Designing a minibinder against a Tabrizicola COG3650 protein

The starting design was a helical minibinder of 75 residues, set against the strands and loops of a COG3650 family protein from Tabrizicola. The target sequence may represent just one domain of that protein. Nothing here was measured: every structure and every effect on binding is a computed prediction.

Target sequence: MMRLATIMLLMSPLAVMAEDFPARYAVSGVSSDNVLNIRAAPGAGSARIGELGPDTTDIEVLGLSENGRWGRIGMPEGNGWVAMRYLARQDQPEGTVIPRPLSCRGTEPFWRIGLLSRGDIYERLGENPVDLDLVAERPGDNGYEADLSAPDGTGFSLVVARGTCLDGMSDREFGWTGTLRIGGQGQDETLQGCCTLDHRQGE

Starting binder: MRLIKSEDEFFDFAKERIPDLNDDDPDEAQAIYDFFDEQARKLGYRNIEELYENKDFERVIKEAEEYLEEYRRRR

Predicted structure:
Amino acid sequence: MMRLATIMLLMSPLAVMAEDFPARYAVSGVSSDNVLNIRAAPGAGSARIGELGPDTTDIEVLGLSENGRWGRIGMPEGNGWVAMRYLARQDQPEGTVIPRPLSCRGTEPFWRIGLLSRGDIYERLGENPVDLDLVAERPGDNGYEADLSAPDGTGFSLVVARGTCLDGMSDREFGWTGTLRIGGQGQDETLQGCCTLDHRQGE
Amino acid sequence: MRLIKSEDEFFDFAKERIPDLNDDDPDEAQAIYDFFDEQARKLGYRNIEELYENKDFERVIKEAEEYLEEYRRRR
Repeated sequence: MMRLATIMLLMSPLAVMAEDFPARYAVSGVSSDNVLNIRAAPGAGSARIGELGPDTTDIEVLGLSENGRWGRIGMPEGNGWVAMRYLARQDQPEGTVIPRPLSCRGTEPFWRIGLLSRGDIYERLGENPVDLDLVAERPGDNGYEADLSAPDGTGFSLVVARGTCLDGMSDREFGWTGTLRIGGQGQDETLQGCCTLDHRQGE
Repeated sequence: MRLIKSEDEFFDFAKERIPDLNDDDPDEAQAIYDFFDEQARKLGYRNIEELYENKDFERVIKEAEEYLEEYRRRR
């Protein structure tokens, strides 16, 4: 009666992880005198709505087309599609939790927070930017959590979770929700927004 | 017998048969893939793999070479 059923269950989970989205990619296999076009729909015959240079990195892919050949990405005013053959998945550095760079923003009020390679920063329309210190980061149920502090001691708690998100500023669909709690004496403030891993280099 | 079950396998095969094919040019490569996919549908096949298993494939290869030349002229 020794563990035969347990062995059967160990075979299932390993095959699923190859399609984990959203994820960060770099352009690969494109010659220096060419570009990777961004299309309005999946397919080489679809209208070109933008382009990625051959050395572009930090592109977030939200998911695949039905046949798996095209990846959906963010654009300033919406979304587009690029051929997945010319994208290579980027590895996250060992010992990190949050896949930096990562940023979130919202519109009521207009705010944003960036967890960036050069440092963590909070901004709100009409106020000076605030440099933040990372206190802790951890995996969340469906994403990531970060605790940060401002120089004046104000606490920031960010929860990033997978989910379709529209920030009210464009037709662009995001793959992450962001909830930012800002604590001070008296009353906590909670802000809602969308997050992205897309921080393209070489624009 | 080669199986064409993925885009990478298709391009490995296509480069052998169409030596001028430049698969580090994404527009050209994807246009050629779409050409084969469309020819498969026109001929009543489910996909490129089924077309590859049929005698029509050799004719489609030759037509693809002509299509590529025309595609390059129009860029």

The binder met the target with its first two helices and the loop between them. Its acidic side chains faced the target's arginines R39, R69 and R85, while P26, at the start of the second helix, rested on the target's V30, L36 and Y86. In the first helix, the binder's K15 lay near the like charge of the target's R85. Each mutant was made from the best design so far, the incumbent, and compared with it.

The first mutant carried E7D. In the binder's first helix, E7 had leaned on the target's R69 and R85 and formed a salt bridge with R69. With E7D, predicted affinity fell sharply, and the binder had no reliable placement on the target. Aspartate keeps the charge but is one carbon shorter, so reach probably mattered, although its weaker preference for helices may also have contributed.

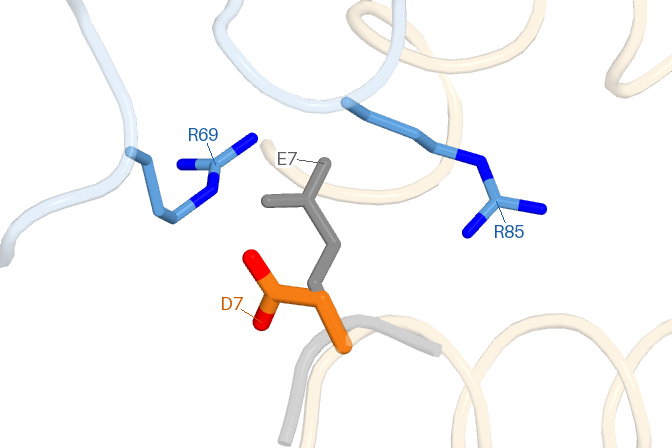
E7D overlaid on the earlier pose beside the target's R69 and R85, with the old side chain gray, the new one orange and target residues blue. In every panel, a dashed line is a polar contact in that particular model; the text counts only contacts that most of the models share.

F11I changed a residue one turn along the same helix, where the phenylalanine had lain against the target's R85. This mutant was expected to bind far less avidly than the incumbent, and its position on the target was uncertain. Isoleucine branches right next to the backbone, and that shape may have fitted poorly at this point in the helix.

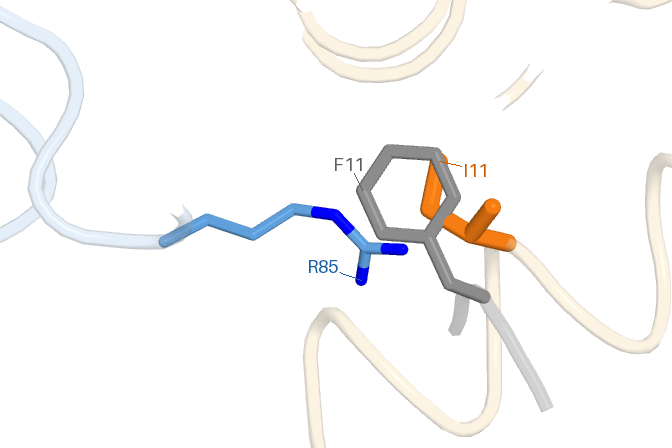
F11I beside the target's R85.

In the second helix, D34S replaced an aspartate that hydrogen-bonded to the backbone of the target's A44 and paired with its R69. As a result, computed affinity dropped steeply, and no trustworthy complex emerged. Serine can form hydrogen bonds, but it is short and neutral, and plausibly could not stand in for a carboxylate beside the A44 loop.

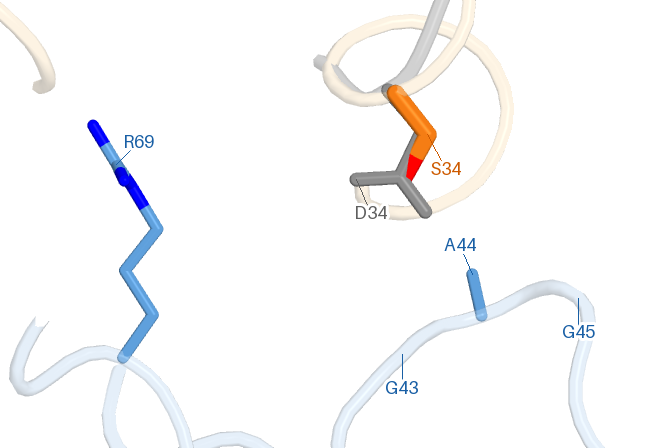
D34S near the target's G43, A44, G45 and R69.

D27L came next. The binder's D27, early in the second helix, had made a hydrogen bond to the target's N37 and a salt bridge to its R39. The prediction was a large loss in affinity, with no well-defined binding arrangement. Leucine resembles aspartate in outline but can make neither interaction, which suggests that this spot needed polar chemistry.

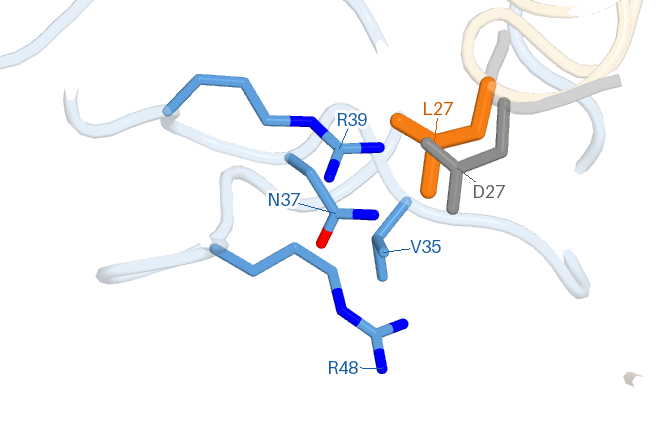
D27L overlaid on the earlier pose near the target's V35, N37, R39 and R48.

P26W exchanged the proline that nestled against the target's V30, L36 and Y86 for tryptophan. In predicted binding, the mutant greatly underperformed the incumbent, and it could not be placed with confidence. A compact ring had probably suited this hydrophobic patch better than a bulky one. Proline is also comfortable at the start of a helix, so the binder's local shape may have suffered too.

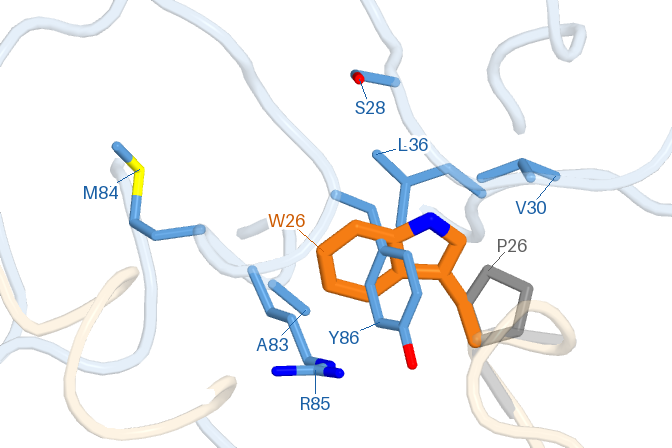
P26W overlaid on the earlier pose among target residues including V30, L36 and Y86.

In the binder's connecting loop, D23Y removed an aspartate that had a salt bridge to the target's R85 and a backbone hydrogen bond to its Y86. With this replacement, modelled affinity fell, though less severely than in the preceding mutants. The pose was again unreliable. Giving up a negative charge beside R85, or crowding the loop with an aromatic ring, could account for the decline.

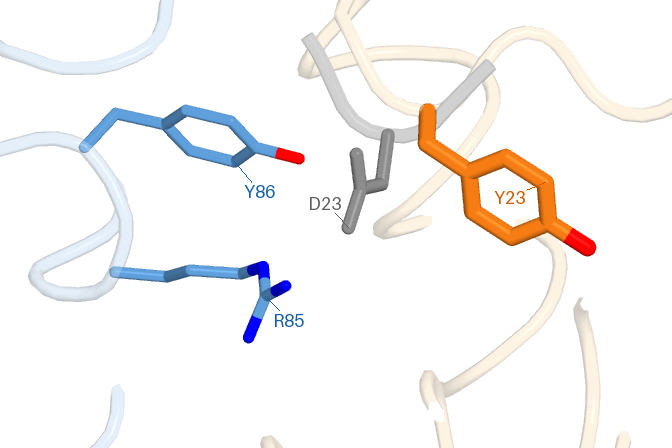
D23Y beside the target's R85 and Y86.

D24V and D25Q were made together in that loop. D24 had touched the target's S31, with a hydrogen bond between their backbones, and D25 had touched the target's N34. The double mutant was predicted to bind much more weakly than the incumbent and lacked a convincing pose. Aspartates often stabilize turns and helix starts, so the loop may have changed shape, but the effects of the two replacements could not be separated.

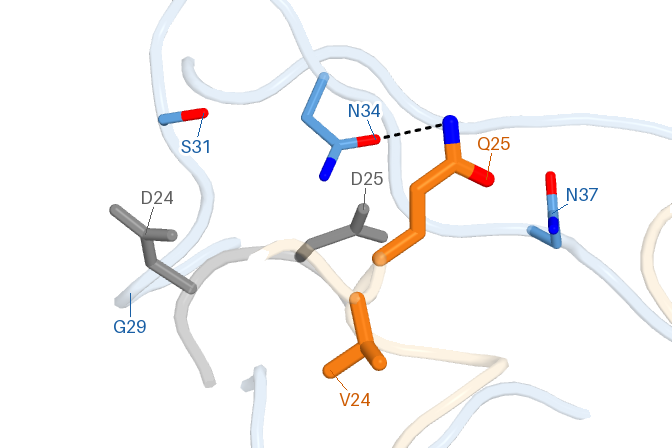
D24V and D25Q near the target's G29, S31, N34 and N37.

D34F returned to the binder aspartate that had engaged the target's A44 backbone and R69. Expected affinity decreased greatly as a result, and the placement was left in doubt. Both a small polar residue and a large aromatic one had now fared badly here. The simplest inference was that the carboxylate itself was useful.

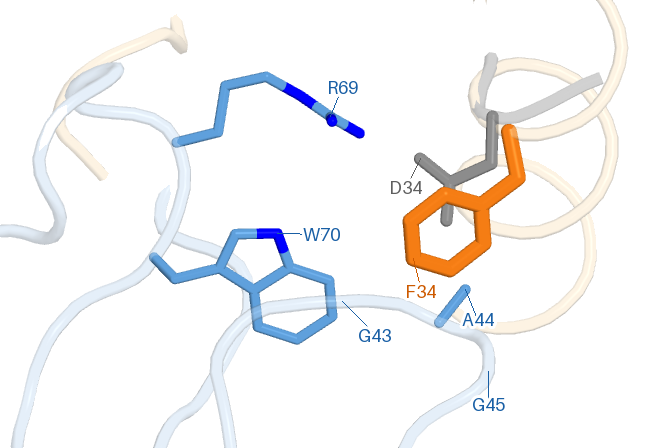
D34F overlaid on the earlier pose near the target's A44, R69 and W70.

Another mutant combined E7D with D24L, altering the binder's glutamate beside the target's R69 and R85 and its loop residue beside the target's S31. The computed result was a heavy loss in affinity, without a dependable structure for the complex. E7D had been enough to do this alone, so the mutant revealed little about leucine at position 24.

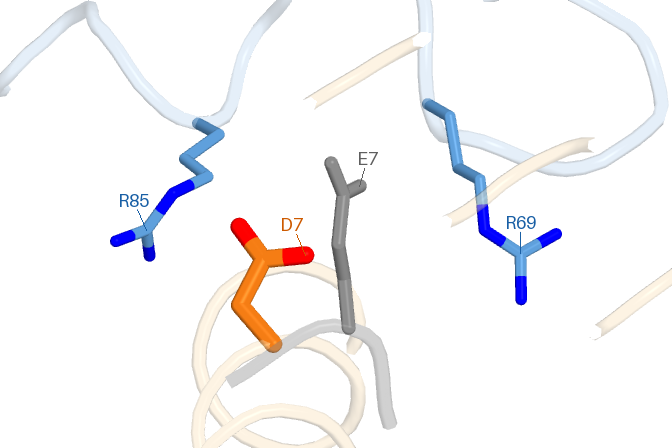
The E7D replacement of this pair beside the target's R69 and R85.

F11L was paired with D34S, changing the ring that lay on the target's R85 and the aspartate that reached its A44 and R69. This pair was predicted to fall far short of the incumbent, and no clear pose was found. D34S alone had behaved the same way, which left the contribution of F11L unknown.

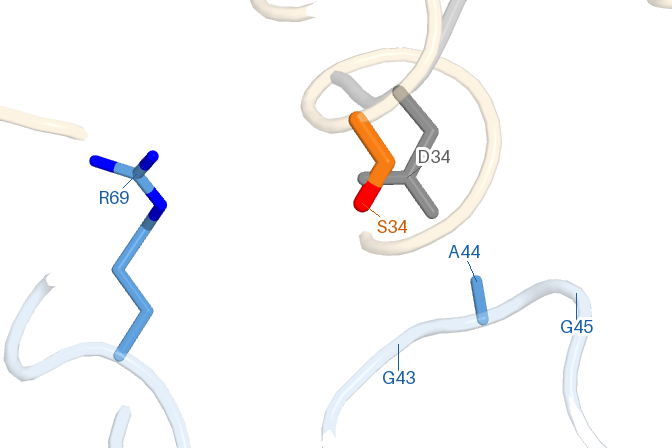
The D34S replacement of this pair near the target's G43, A44, G45 and R69.

D8N neutralized an aspartate in the first helix that had formed a salt bridge with the target's R85. With D8N, predicted affinity stayed about where it was. The asparagine hydrogen-bonded to the same arginine, so a neutral polar partner seemed sufficient, perhaps because other binder acids remained nearby. The replacement was not carried forward.

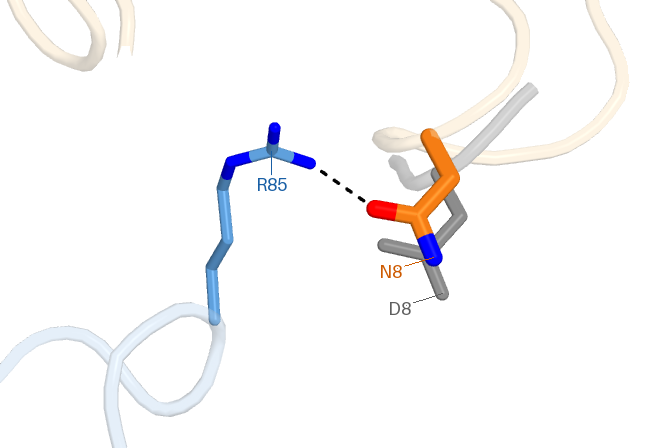
D8N beside the target's R85.

D27Q and Y33R both lay in the second helix, where D27 had engaged the target's N37 and R39 and Y33 had rested on its R69. The mutant was expected to bind far less tightly than the incumbent, and how it sat was unresolved. It had lost an acid near one target arginine and gained a positive charge near another. Either change could have been responsible.

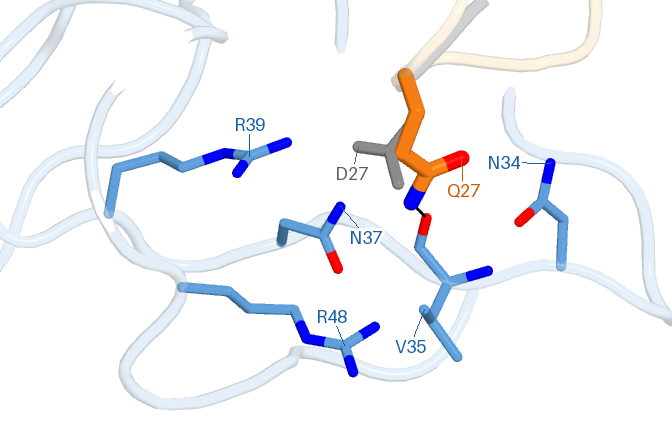
The D27Q replacement of this pair near target residues including N37 and R39.

K5R swapped one basic residue for another in a loop near the binder's N-terminus, where the lysine had made no consistent contact with the target. As a result, modelled affinity increased, and this mutant became the incumbent. The arginine made no lasting contact either, so the contacts did not explain the gain.

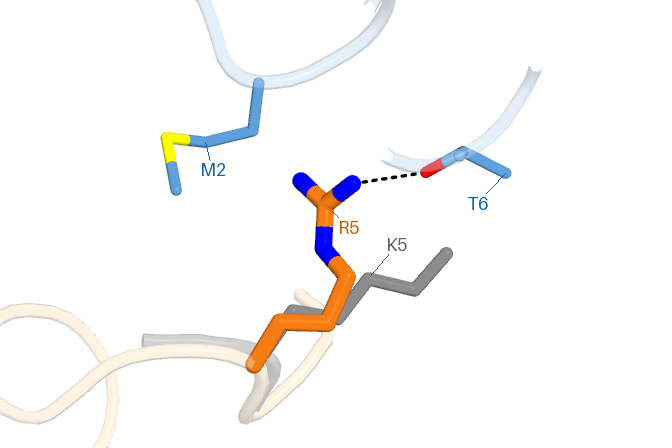
K5R, with the old binder overlaid on the new pose and the target's M2 and T6 drawn.

On that background, P26K and D27S changed the proline on the target's V30, L36 and Y86 and the neighboring aspartate that engaged its N37 and R39. The predicted effect was a major loss in affinity, with no secure placement. A charged lysine would suit the hydrophobic patch poorly, and serine could not keep the salt bridge. Both explanations agreed with the earlier single mutants, but neither was isolated here.

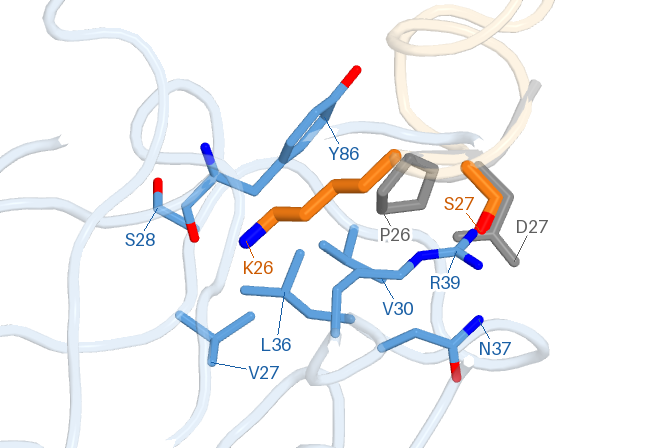
P26K and D27S overlaid on the earlier pose near the target's V30, L36, N37, R39 and Y86.

Q30M and Y33I were made together in the second helix. In the incumbent, Q30 hydrogen-bonded to the target's R69 and touched its W70, A83 and Y86, while Y33 lay on R69. The pair outperformed the incumbent in predicted binding and took its place. M30 gave up the hydrogen bond but packed against all of those target residues, and I33 kept the contact with R69.

The surroundings adjusted as well. The binder's E7 gained a salt bridge to R85, and its D37 gained one to R69 as its D34 lost that pairing. Binder residues D24 and D25 stopped packing against the target's S31 and N34. Flexible, nonpolar methionine plausibly suited the aromatic rings and the arginine's carbon chain, but the credit belonged to the two replacements jointly.

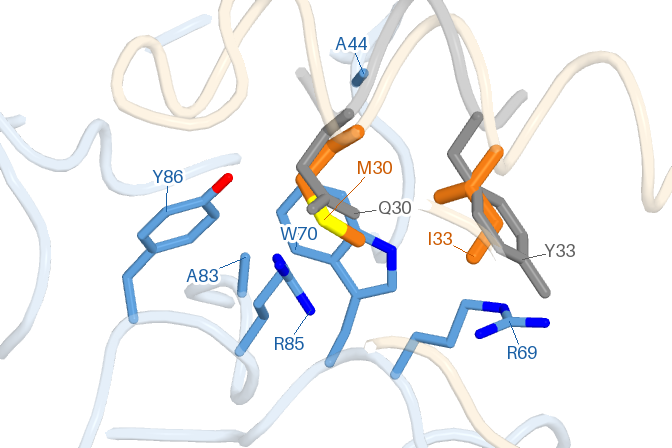
Q30M and Y33I near the target's A44, R69, W70, A83, R85 and Y86.

F11L was then tried alone on this incumbent, whose phenylalanine still lay against the target's R85. With F11L, computed affinity rose, and the replacement was kept. The leucine only grazed R85, and the binder shifted. Its E7 and M30 now packed on R85, and its Y71, in the fourth helix, hydrogen-bonded to the target's R39. Meanwhile, the binder's D23 lost its bonds to R85 and Y86, and its P26 left L36.

The smaller side chain may have let the binder settle into a better position. Leucine also suits helices better than isoleucine does, which could explain the contrast with F11I, although the two were tested on different backgrounds.

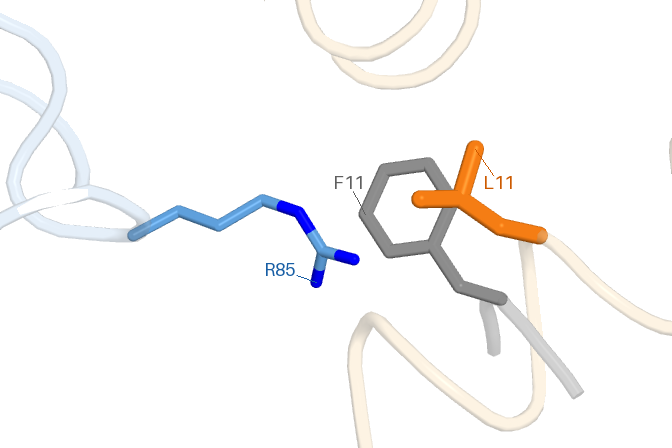
F11L beside the target's R85.

E7R reversed the charge of the binder glutamate that by now formed salt bridges with the target's R69 and R85 and also packed on R85. This mutant was predicted to bind far less avidly than the incumbent. The pose moved, bringing the binder's L11 against R85, while the new arginine sat near the positive charge of R69. Trading attraction for repulsion was the likely cause.

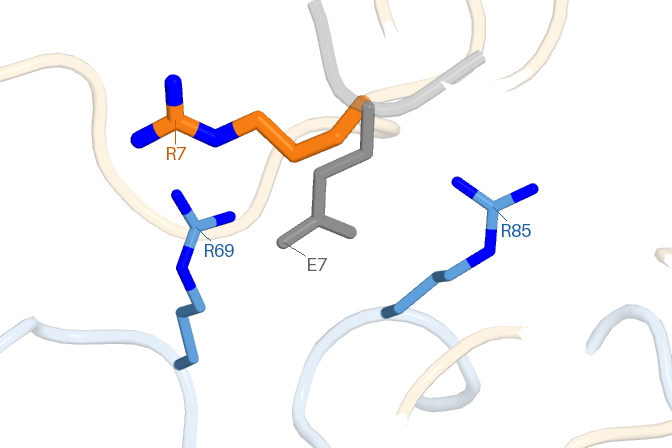
E7R beside the target's R69 and R85.

The best design overall carried K5R, F11L, Q30M and Y33I. It had a confidently modelled interface and was predicted to bind far better than the starting design.

Final binder: MRLIRSEDEFLDFAKERIPDLNDDDPDEAMAIIDFFDEQARKLGYRNIEELYENKDFERVIKEAEEYLEEYRRRR

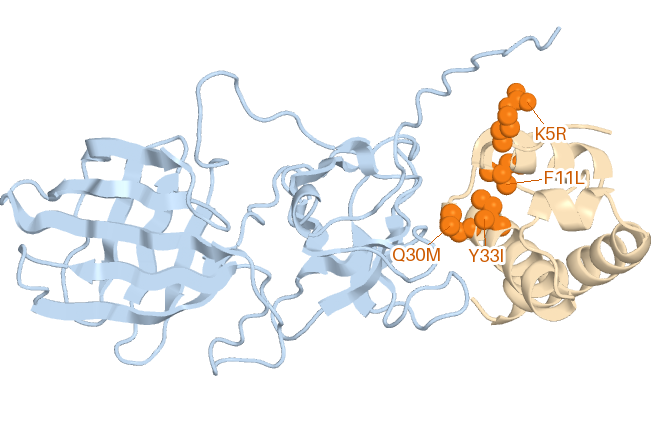
The final complex, with the target pale blue, the binder pale orange and the side chains that differ from the start shown as orange spheres.

For this target, the predictions favored well-placed acids around a compact nonpolar center. The binder's position 7 called for glutamate, long enough to reach the target's R69 and R85. Position 27 favored aspartate, facing the target's N37 and R39. So did position 34, which ended up hydrogen-bonded to the target's A44 backbone and W70. Position 8 accepted either aspartate or asparagine beside R85. The binder's D37 and Y71 also supported the final interface, the former at R69 and the latter at R39 and A44, but neither was varied.

At the center, the predictions favored proline at binder position 26, against the target's V30 and Y86. They preferred methionine at 30 and isoleucine at 33 as a pair, with the methionine touching the target's R69, W70, A83, R85 and Y86. Leucine at 11 helped once that pair was present, and arginine at 5 helped for reasons that remained unclear. The changes to avoid were shortening or reversing the acid at 7, removing the acids at 27 or 34, and putting a bulky ring at 26. Isoleucine at 11 and replacements in the aspartate-rich loop were also disfavored, at least in the starting design.